# Minibinder mutations against a putative pre-16S rRNA nuclease from Verrucomicrobiota

Target sequence, possibly one domain of the protein: MSTRVIALDFGEARIGVAGSDDLGLLAHPVETVASQPRKEALERIGGIAAARKADVVVIGLPVRADGEEGTAAEKVRQFAAALEKHLPAGAVVVFQDEFRSTVEAASMLRASGKRARHHRPIIDQAAAVVILQDYLNTRQPLPLDGCGDGF

Starting binder, 64 residues: QPEKDRYFEIYLRNAKEYFEKGNPSKEEKEIYLNSFLLYGRVKFGKDVEKREKEYRREFRREFQ

Predicted structure:
Amino acid sequence: MSTRVIALDFGEARIGVAGSDDLGLLAHPVETVASQPRKEALERIGGIAAARKADVVVIGLPVRADGEEGTAAEKVRQFAAALEKHLPAGAVVVFQDEFRSTVEAASMLRASGKRARHHRPIIDQAAAVVILQDYLNTRQPLPLDGCGDGF
Amino acid sequence: QPEKDRYFEIYLRNAKEYFEKGNPSKEEKEIYLNSFLLYGRVKFGKDVEKREKEYRREFRREFQ
């Protein structure tokens, strides 16, 4: 049974891409894709999805309390609609809410990585990894229920 | 709390299985370690930060 999933952390400058392992247990980084030009970005992500035989593309959807839903979330939804035309047959797009705590954690990682000049692409992919790992965990609960030991 | 420790233990076990099959480089393992710890901070907050040194040490002992 296939568990091949990729996830996207969409930004207007860069898109972080993460993929699942063959066992569907861990998210791992794949690539950072430049968001512009948009057609080339869509083609590249479609190519990654095809090469990895992705059944699902998870896209982080920003959730904000201050009601600017139509700005950030609308940009993500417009990108997703365009991306669907570039995906392999049968692949579906799923949105995963991107919570404020995830954004804050990513910001703290970017701040701590300011000494390492090569962290920028890794940080973009790390956000995608968090989105994907959360998706994998909620769709396929880990067999944590050996937890009869209570540790 | 015990939930956090159990979660990290299971994640390390799953990482062990995957890394042995894929044989990633030390640098790739560090990327996974950092992503795993970032995920833990998101889910469990500052309590994970207090245990981060222990988890990094254990991870590296297992996979170096």

The binder started with two helices against the target. Helix 1 lay along a loop, with binder Y18, E17, N14 and Y11 against target D21, L23, L25 and L26, respectively. Helix 2 ran from target strand residues H28 and P29 onto a helical surface including T102, A105, A126, V130, Q133, D134 and N137.

All structures and binding effects here were computed, and none is an experimental finding. Each trial mutated the best design so far, the incumbent, and was compared with it.

## Trial 1: Y7E+I10L+S35D

Y7E+I10L+S35D underperformed the incumbent in predicted binding, and no reliable complex emerged. Binder Y7 had hydrogen-bonded to target N137, while I10 grazed target L142 and P143, and S35 grazed target V129. Losing that bond or placing a carboxylate beside a valine could have been costly, but the mutations were not separated.

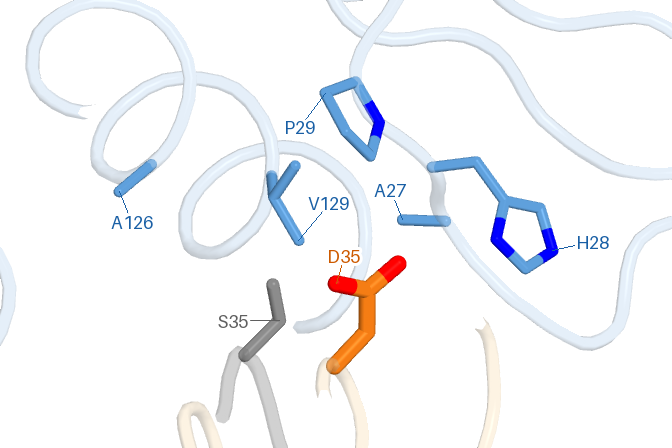
S35D near target A27, H28, P29, A126 and V129, with the old side chain gray, the new one orange and target residues blue. In every panel, a dashed line is a polar contact in that particular model; the text goes by what most predictions agree on, which may be fewer bonds.

## Trial 2: A15Q

The A15Q variant was predicted to bind about as well as the incumbent. On binder helix 1, alanine had only brushed target L26, whereas the longer glutamine packed against it. The added contact brought no evident gain, and A15 stayed.

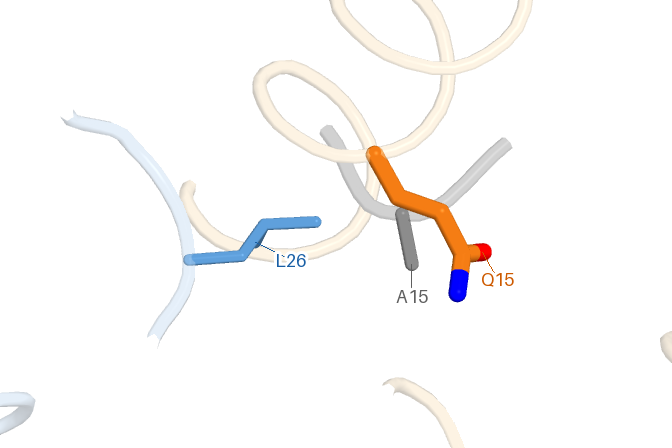
A15Q beside target L26.

## Trial 3: E17R+Y39E

For E17R+Y39E, the model gave severely impaired binding and no trustworthy pose. Binder E17 had rested on target L23. Binder Y39, on helix 2, had packed against target V130, Q133 and D134 and hydrogen-bonded to D134 and N137. Removing that ring and putting an acid near D134 was a plausible cause, though E17R could have contributed.

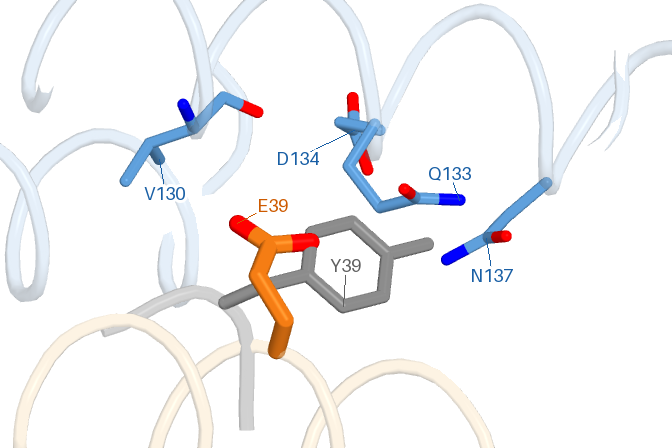
Y39E with target V130, Q133, D134 and N137.

## Trial 4: Y39R

Y39R sharply decreased the binder's predicted affinity, leaving its placement uncertain. Arginine might in principle pair with target D134, but it did not replace tyrosine here. The site appeared to need more than a polar partner, probably a rigid ring that covered target V130 while presenting a hydroxyl to D134 and N137.

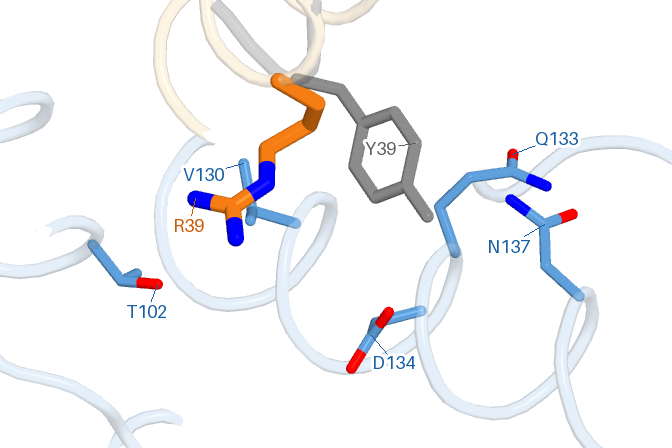
Y39R, overlaid on the earlier design's pose, with target T102, V130, Q133, D134 and N137.

## Trial 5: R6L+A15T

With R6L+A15T in place, the binder roughly matched the incumbent in predicted binding. Binder R6 had skimmed L144 and F151 in the target's tail, and leucine settled on target P143 instead. T15, like alanine, made only slight contact with target L26. These peripheral changes offered no clear advantage and were not kept.

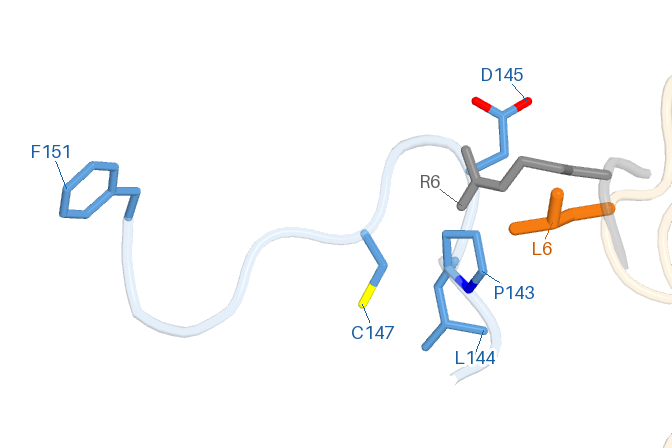
R6L near target P143, L144, D145, C147 and F151.

## Trial 6: Y39E

Y39E alone fell below the incumbent in predicted binding, again without a dependable pose. The drop was smaller than in trial 3, suggesting that E17R had added harm there. Since both charges fared badly at binder position 39, repulsion from target D134 could not be the whole explanation. Loss of tyrosine's packing and hydrogen bonds fitted both results.

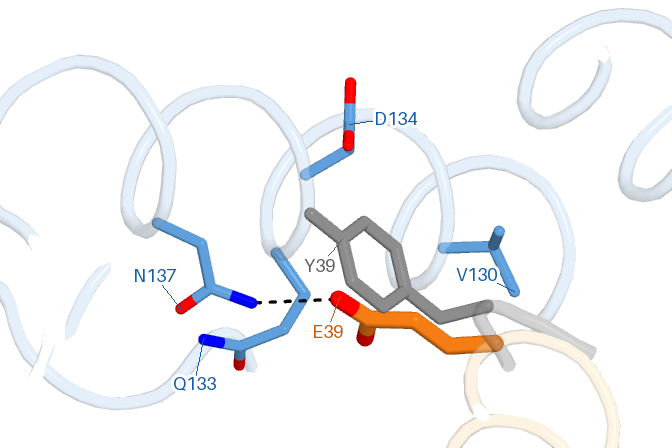
Y39E beside target V130, Q133, D134 and N137.

## Trial 7: Y11E+E17D+I31E

The Y11E+E17D+I31E variant was modelled as the weaker binder and could not be placed with confidence. Binder Y11, E17 and I31 had packed on target L26, L23 and P29, respectively. Each mutation offered less hydrocarbon to a nonpolar partner, which may explain the loss without singling out any one.

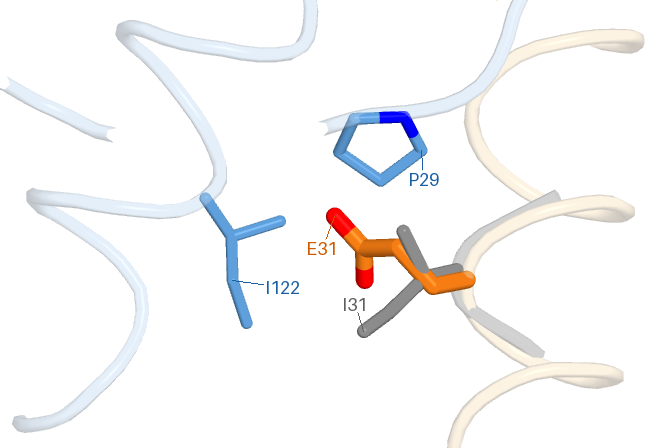
I31E, overlaid on the earlier design's pose, with target P29 and I122.

## Trial 8: E49D

The prediction for E49D was improved binding, and this variant became the incumbent. Position 49 lay on binder helix 3, where neither glutamate nor the shorter aspartate touched the target consistently. The contacts did not explain the gain.

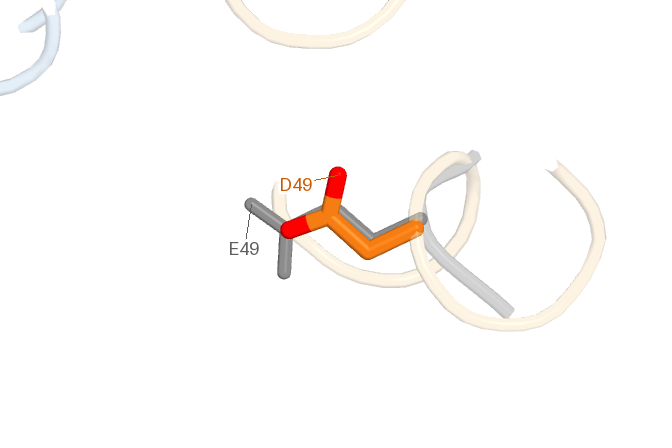
E49D, with the old binder overlaid on the new pose and no target residue close enough to draw.

## Trial 9: N14K+Y32Q

N14K+Y32Q left predicted affinity essentially unaltered and was not adopted. Binder N14 had packed on target L25, whereas lysine lay on target L26 and hydrogen-bonded to N137. Binder Y32 had covered target L26, A27 and H28, with a hydrogen bond to H28. Glutamine kept the L26 contact and bonded to the A27 backbone instead. Binder E17 and Y18 also lost their packing on target L23, so gains and losses may have cancelled.

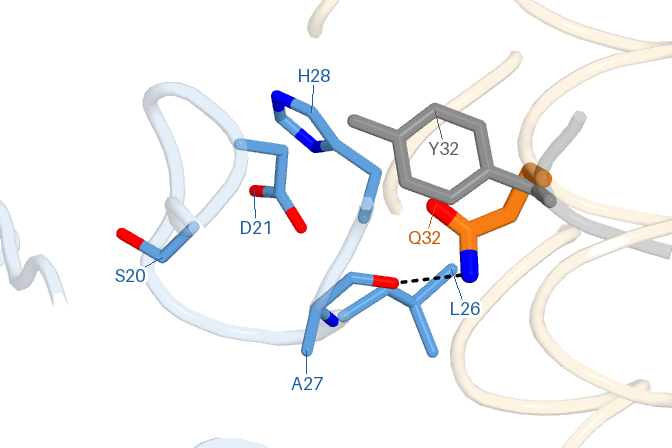
Y32Q with target S20, D21, L26, A27 and H28.

## Trial 10: Y7D+Y18F

Carrying Y7D+Y18F, the binder was predicted to underperform the incumbent. Binder Y7 now only grazed target Q133 and N137, and aspartate made no lasting contact. At binder position 18, tyrosine had packed on target D21 and L23, while phenylalanine met D21, L25 and L26.

Elsewhere, binder Y11, A15 and Y32 gained packing on target Q133, L26 and D21, respectively. However, binder E17 and K21 left target L23, and binder R41 left target L109. Uncovering those leucines may have outweighed the gains.

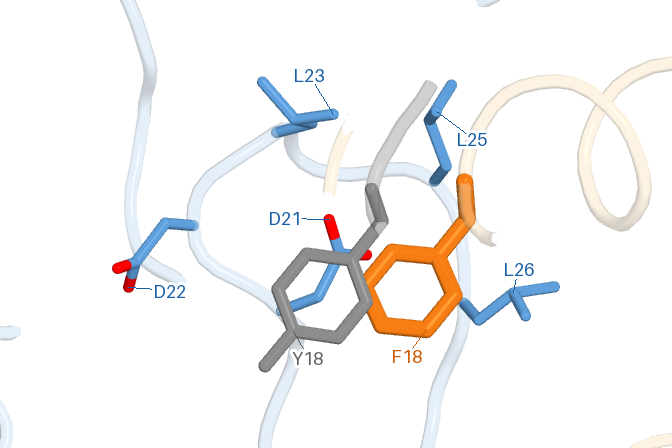
Y18F with target D21, D22, L23, L25 and L26.

## Trial 11: Y11L+Y32K+G40L

Y11L+Y32K+G40L trailed the incumbent in computed binding and yielded no credible complex. The set removed both binder Y11 and Y32, rings that had packed on target L26, along with the hydrogen bond from Y32 to target H28. Binder G40 had no steady contact, though leucine there could have disturbed the binder's own packing. The individual effects remained unresolved.

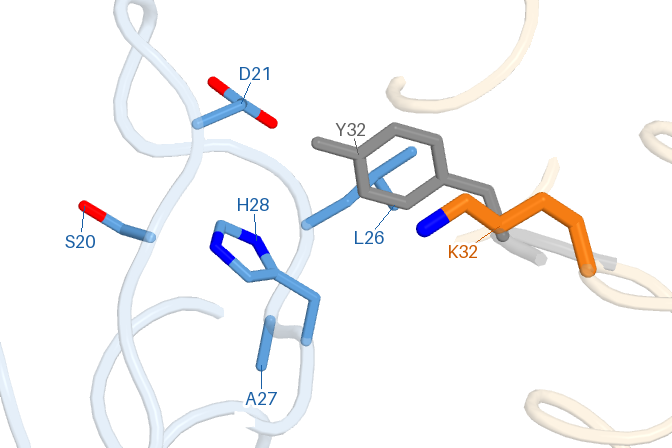
Y32K with target S20, D21, L26, A27 and H28.

## Trial 12: A15G+S35Y

The A15G+S35Y variant was predicted to be a far weaker binder, with no well-defined pose. Binder S35 had lightly touched target A27, H28, P29 and V129, a setting that may have left no room for tyrosine. Glycine at binder position 15 removed a methyl group near target L26 and could also have loosened helix 1.

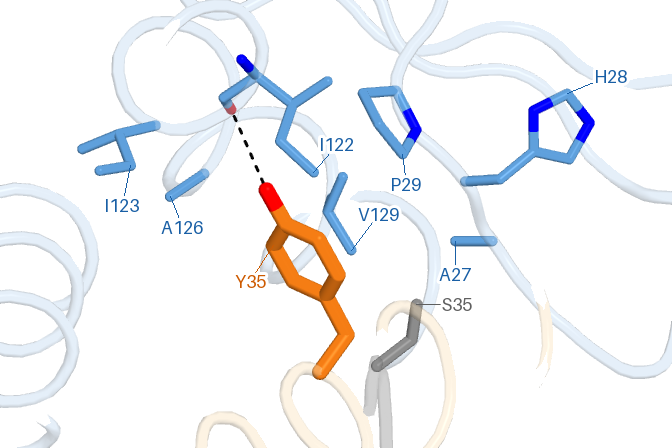
S35Y with target A27, H28, P29, I122, I123, A126 and V129.

## Trial 13: A15Y+E17L

Modelling A15Y+E17L indicated impaired binding. Binder Y15 packed on target L26 more fully than alanine had, and binder Y11 picked up target Q133. However, binder L17 kept only L25 of the target L23 and L25 pair that glutamate had touched, and binder Y39 lost its hydrogen bond to target N137. The added bulk may have nudged the interface out of alignment.

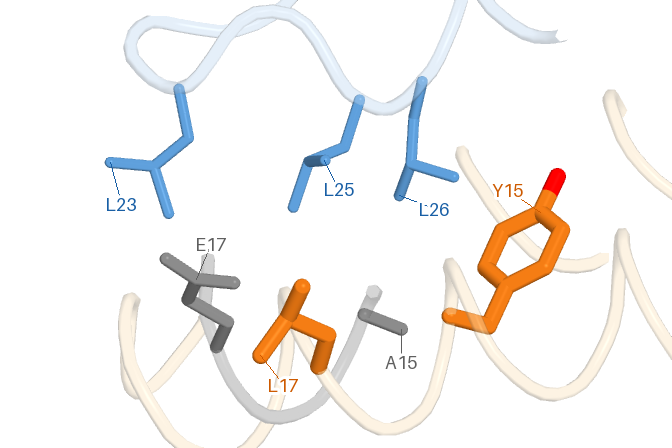
E17L and A15Y with target L23, L25 and L26.

## Trial 14: R13V+L38F+Y39I

R13V+L38F+Y39I decreased predicted affinity and shifted the pose. Binder position 13 stayed clear of the target, and F38 met target L109 and A126 as leucine had. Binder I39 packed on target V129, V130 and Q133 but could not form tyrosine's hydrogen bonds to D134 and N137. Binder Y11 gained contact with target Q133. The result suggested that nonpolar packing alone was insufficient at position 39, although Y39I was not isolated.

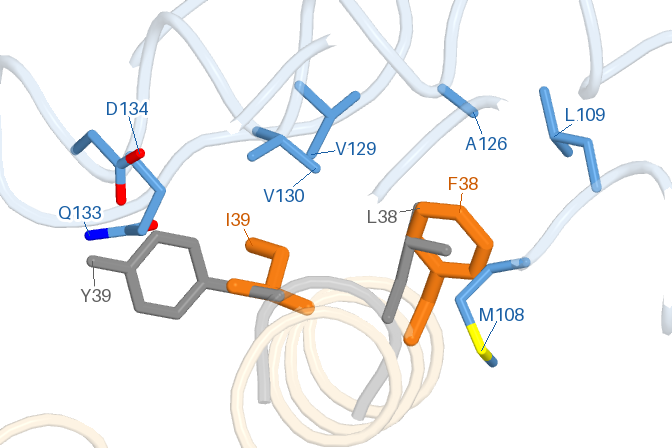
Y39I and L38F with target M108, L109, A126, V129, V130, Q133 and D134.

## Trial 15: A15G+Y18W+Y39D

With A15G+Y18W+Y39D, predicted binding fell far below the incumbent's, and the pose was unreliable. Aspartate removed the binder Y39 ring and brought a negative charge toward target D134, a likely liability given the earlier single mutations. Glycine near target L26, and a bulky tryptophan where binder Y18 had met target D21 and L23, may have compounded it.

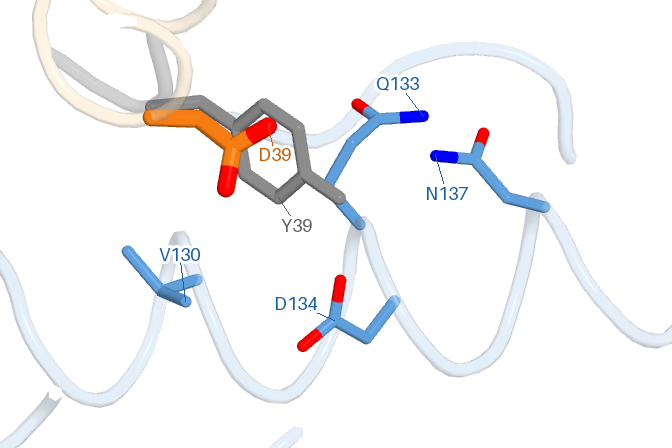
Y39D, overlaid on the earlier design's pose, with target V130, Q133, D134 and N137.

## Trial 16: Y7F+E17R+V42L

Y7F+E17R+V42L stood below the incumbent in predicted binding, and the pose moved. Binder F7 packed on target F151 in place of tyrosine's light contacts with Q133 and N137. Binder R17 retained target L25 but not L23. Binder V42 had nestled among target T102, A105 and V130, whereas leucine reached only V130. The longer side chain may have fitted that spot poorly.

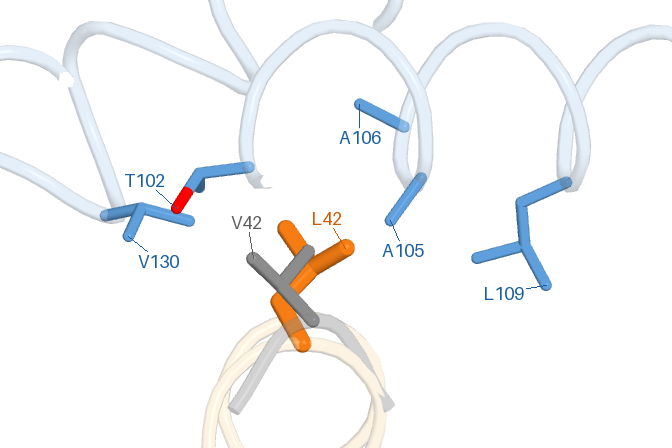
V42L with target T102, A105, A106, L109 and V130.

## Trial 17: N14K+Y18A

The N14K+Y18A variant was predicted to be a much stronger binder and became the incumbent. Where binder N14 had packed on target L25, lysine lay across both L25 and L26 and hydrogen-bonded to N137. Its hydrocarbon stem suited the leucines, and its amine suited the asparagine. Binder A18 kept tyrosine's contact with target D21 but gave up L23. Binder Y32 gained packing on target D21 and lost its hydrogen bond to H28.

N14K had brought no net gain alongside Y32Q in trial 9, so lysine could not take the credit alone. Removing the ring at position 18 may have let helix 1 settle better against the loop.

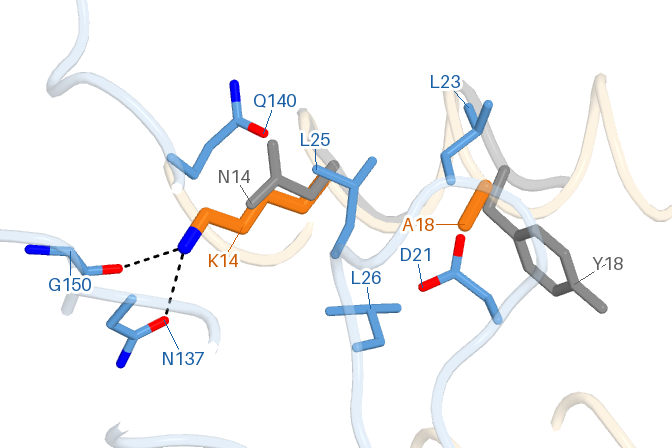
N14K and Y18A with target D21, L23, L25, L26, N137, Q140 and G150.

## Trial 18: Y32Q

For Y32Q, the model showed roughly unchanged binding, so tyrosine stayed. Binder Y32 had packed on target D21, L26, A27 and H28. Glutamine retained L26 and hydrogen-bonded to the A27 backbone, as in trial 9. That bond apparently made up for the reduced packing.

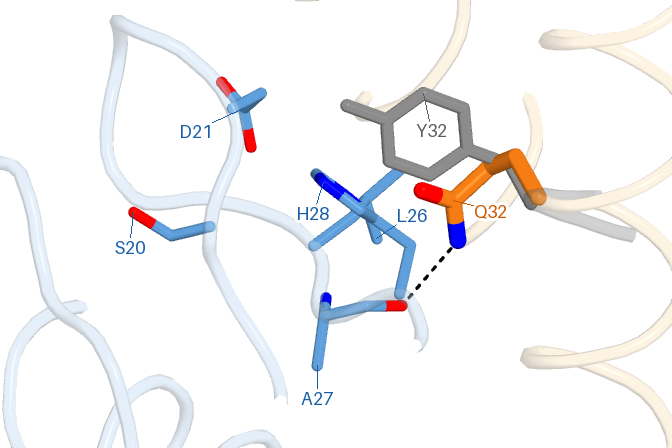
Y32Q beside target S20, D21, L26, A27 and H28.

## Trial 19: E17I+L38I+R56E

E17I+L38I+R56E increased predicted affinity and was carried forward. Binder E17 had by now only grazed target L23 and L25, whereas isoleucine packed on L25 and L142, a good chemical match. At binder position 38, isoleucine kept target A126 and exchanged V129 for L109. Position 56, on helix 3, had no steady contact before or after, and binder Y32 lost its packing on target D21. Better coverage of the leucines was a plausible reason for the gain, but no mutation was tested alone.

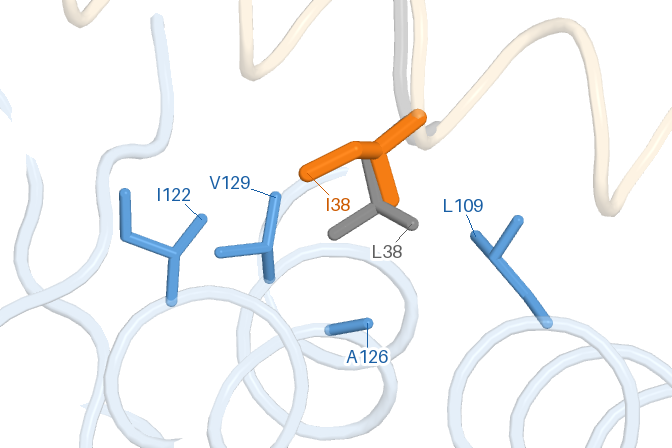
L38I with target L109, I122, A126 and V129.

## The final design

The best design overall carried N14K+E17I+Y18A+L38I+E49D+R56E. It was predicted to bind far better than the starting binder, with a confidently modelled interface.

Final sequence: QPEKDRYFEIYLRKAKIAFEKGNPSKEEKEIYLNSFLIYGRVKFGKDVDKREKEYEREFRREFQ

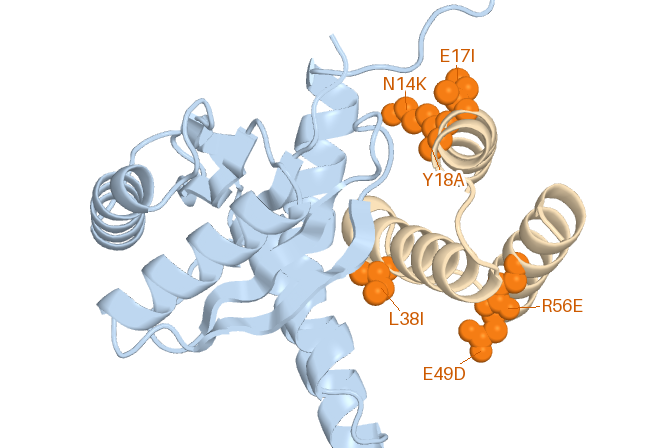
The whole final complex, with the target pale blue, the binder pale orange and side chains that differ from the start shown as orange spheres.

## What this target wants from a binder

On the target's helical surface, the predictions favored tyrosine at binder position 39, with its ring against V130 and Q133 and its hydroxyl bonding to D134 and N137. Every variant that replaced it fared worse. Around it, binder K43 formed a salt bridge with target D134, and binder R41 lay on target L109. Compact branched residues suited the neighboring patch, with binder I38 on target L109 and A126, and binder V42 on target T102, A105 and V130.

Along the target's leucine-rich loop, the predictions favored nonpolar contact from binder Y11 and F19 on L26, I17 on L25 and L142, and the stem of K21 on L23. The largest gain paired binder K14, spanning the leucines and reaching target N137, with a small A18 against target D21. Hydrophobicity alone was no guarantee, since leucine at position 17 belonged to a weaker variant. At the target's strand, binder I31 covered P29, and position 32 accepted either tyrosine's packing or glutamine's backbone hydrogen bond.

The predictions argued most clearly against a charge at binder position 39. More tentatively, because the mutations came in groups, they disfavored acids at 7, 11 and 31, glycine at 15, acid or bulk at 35, and a longer side chain at 42.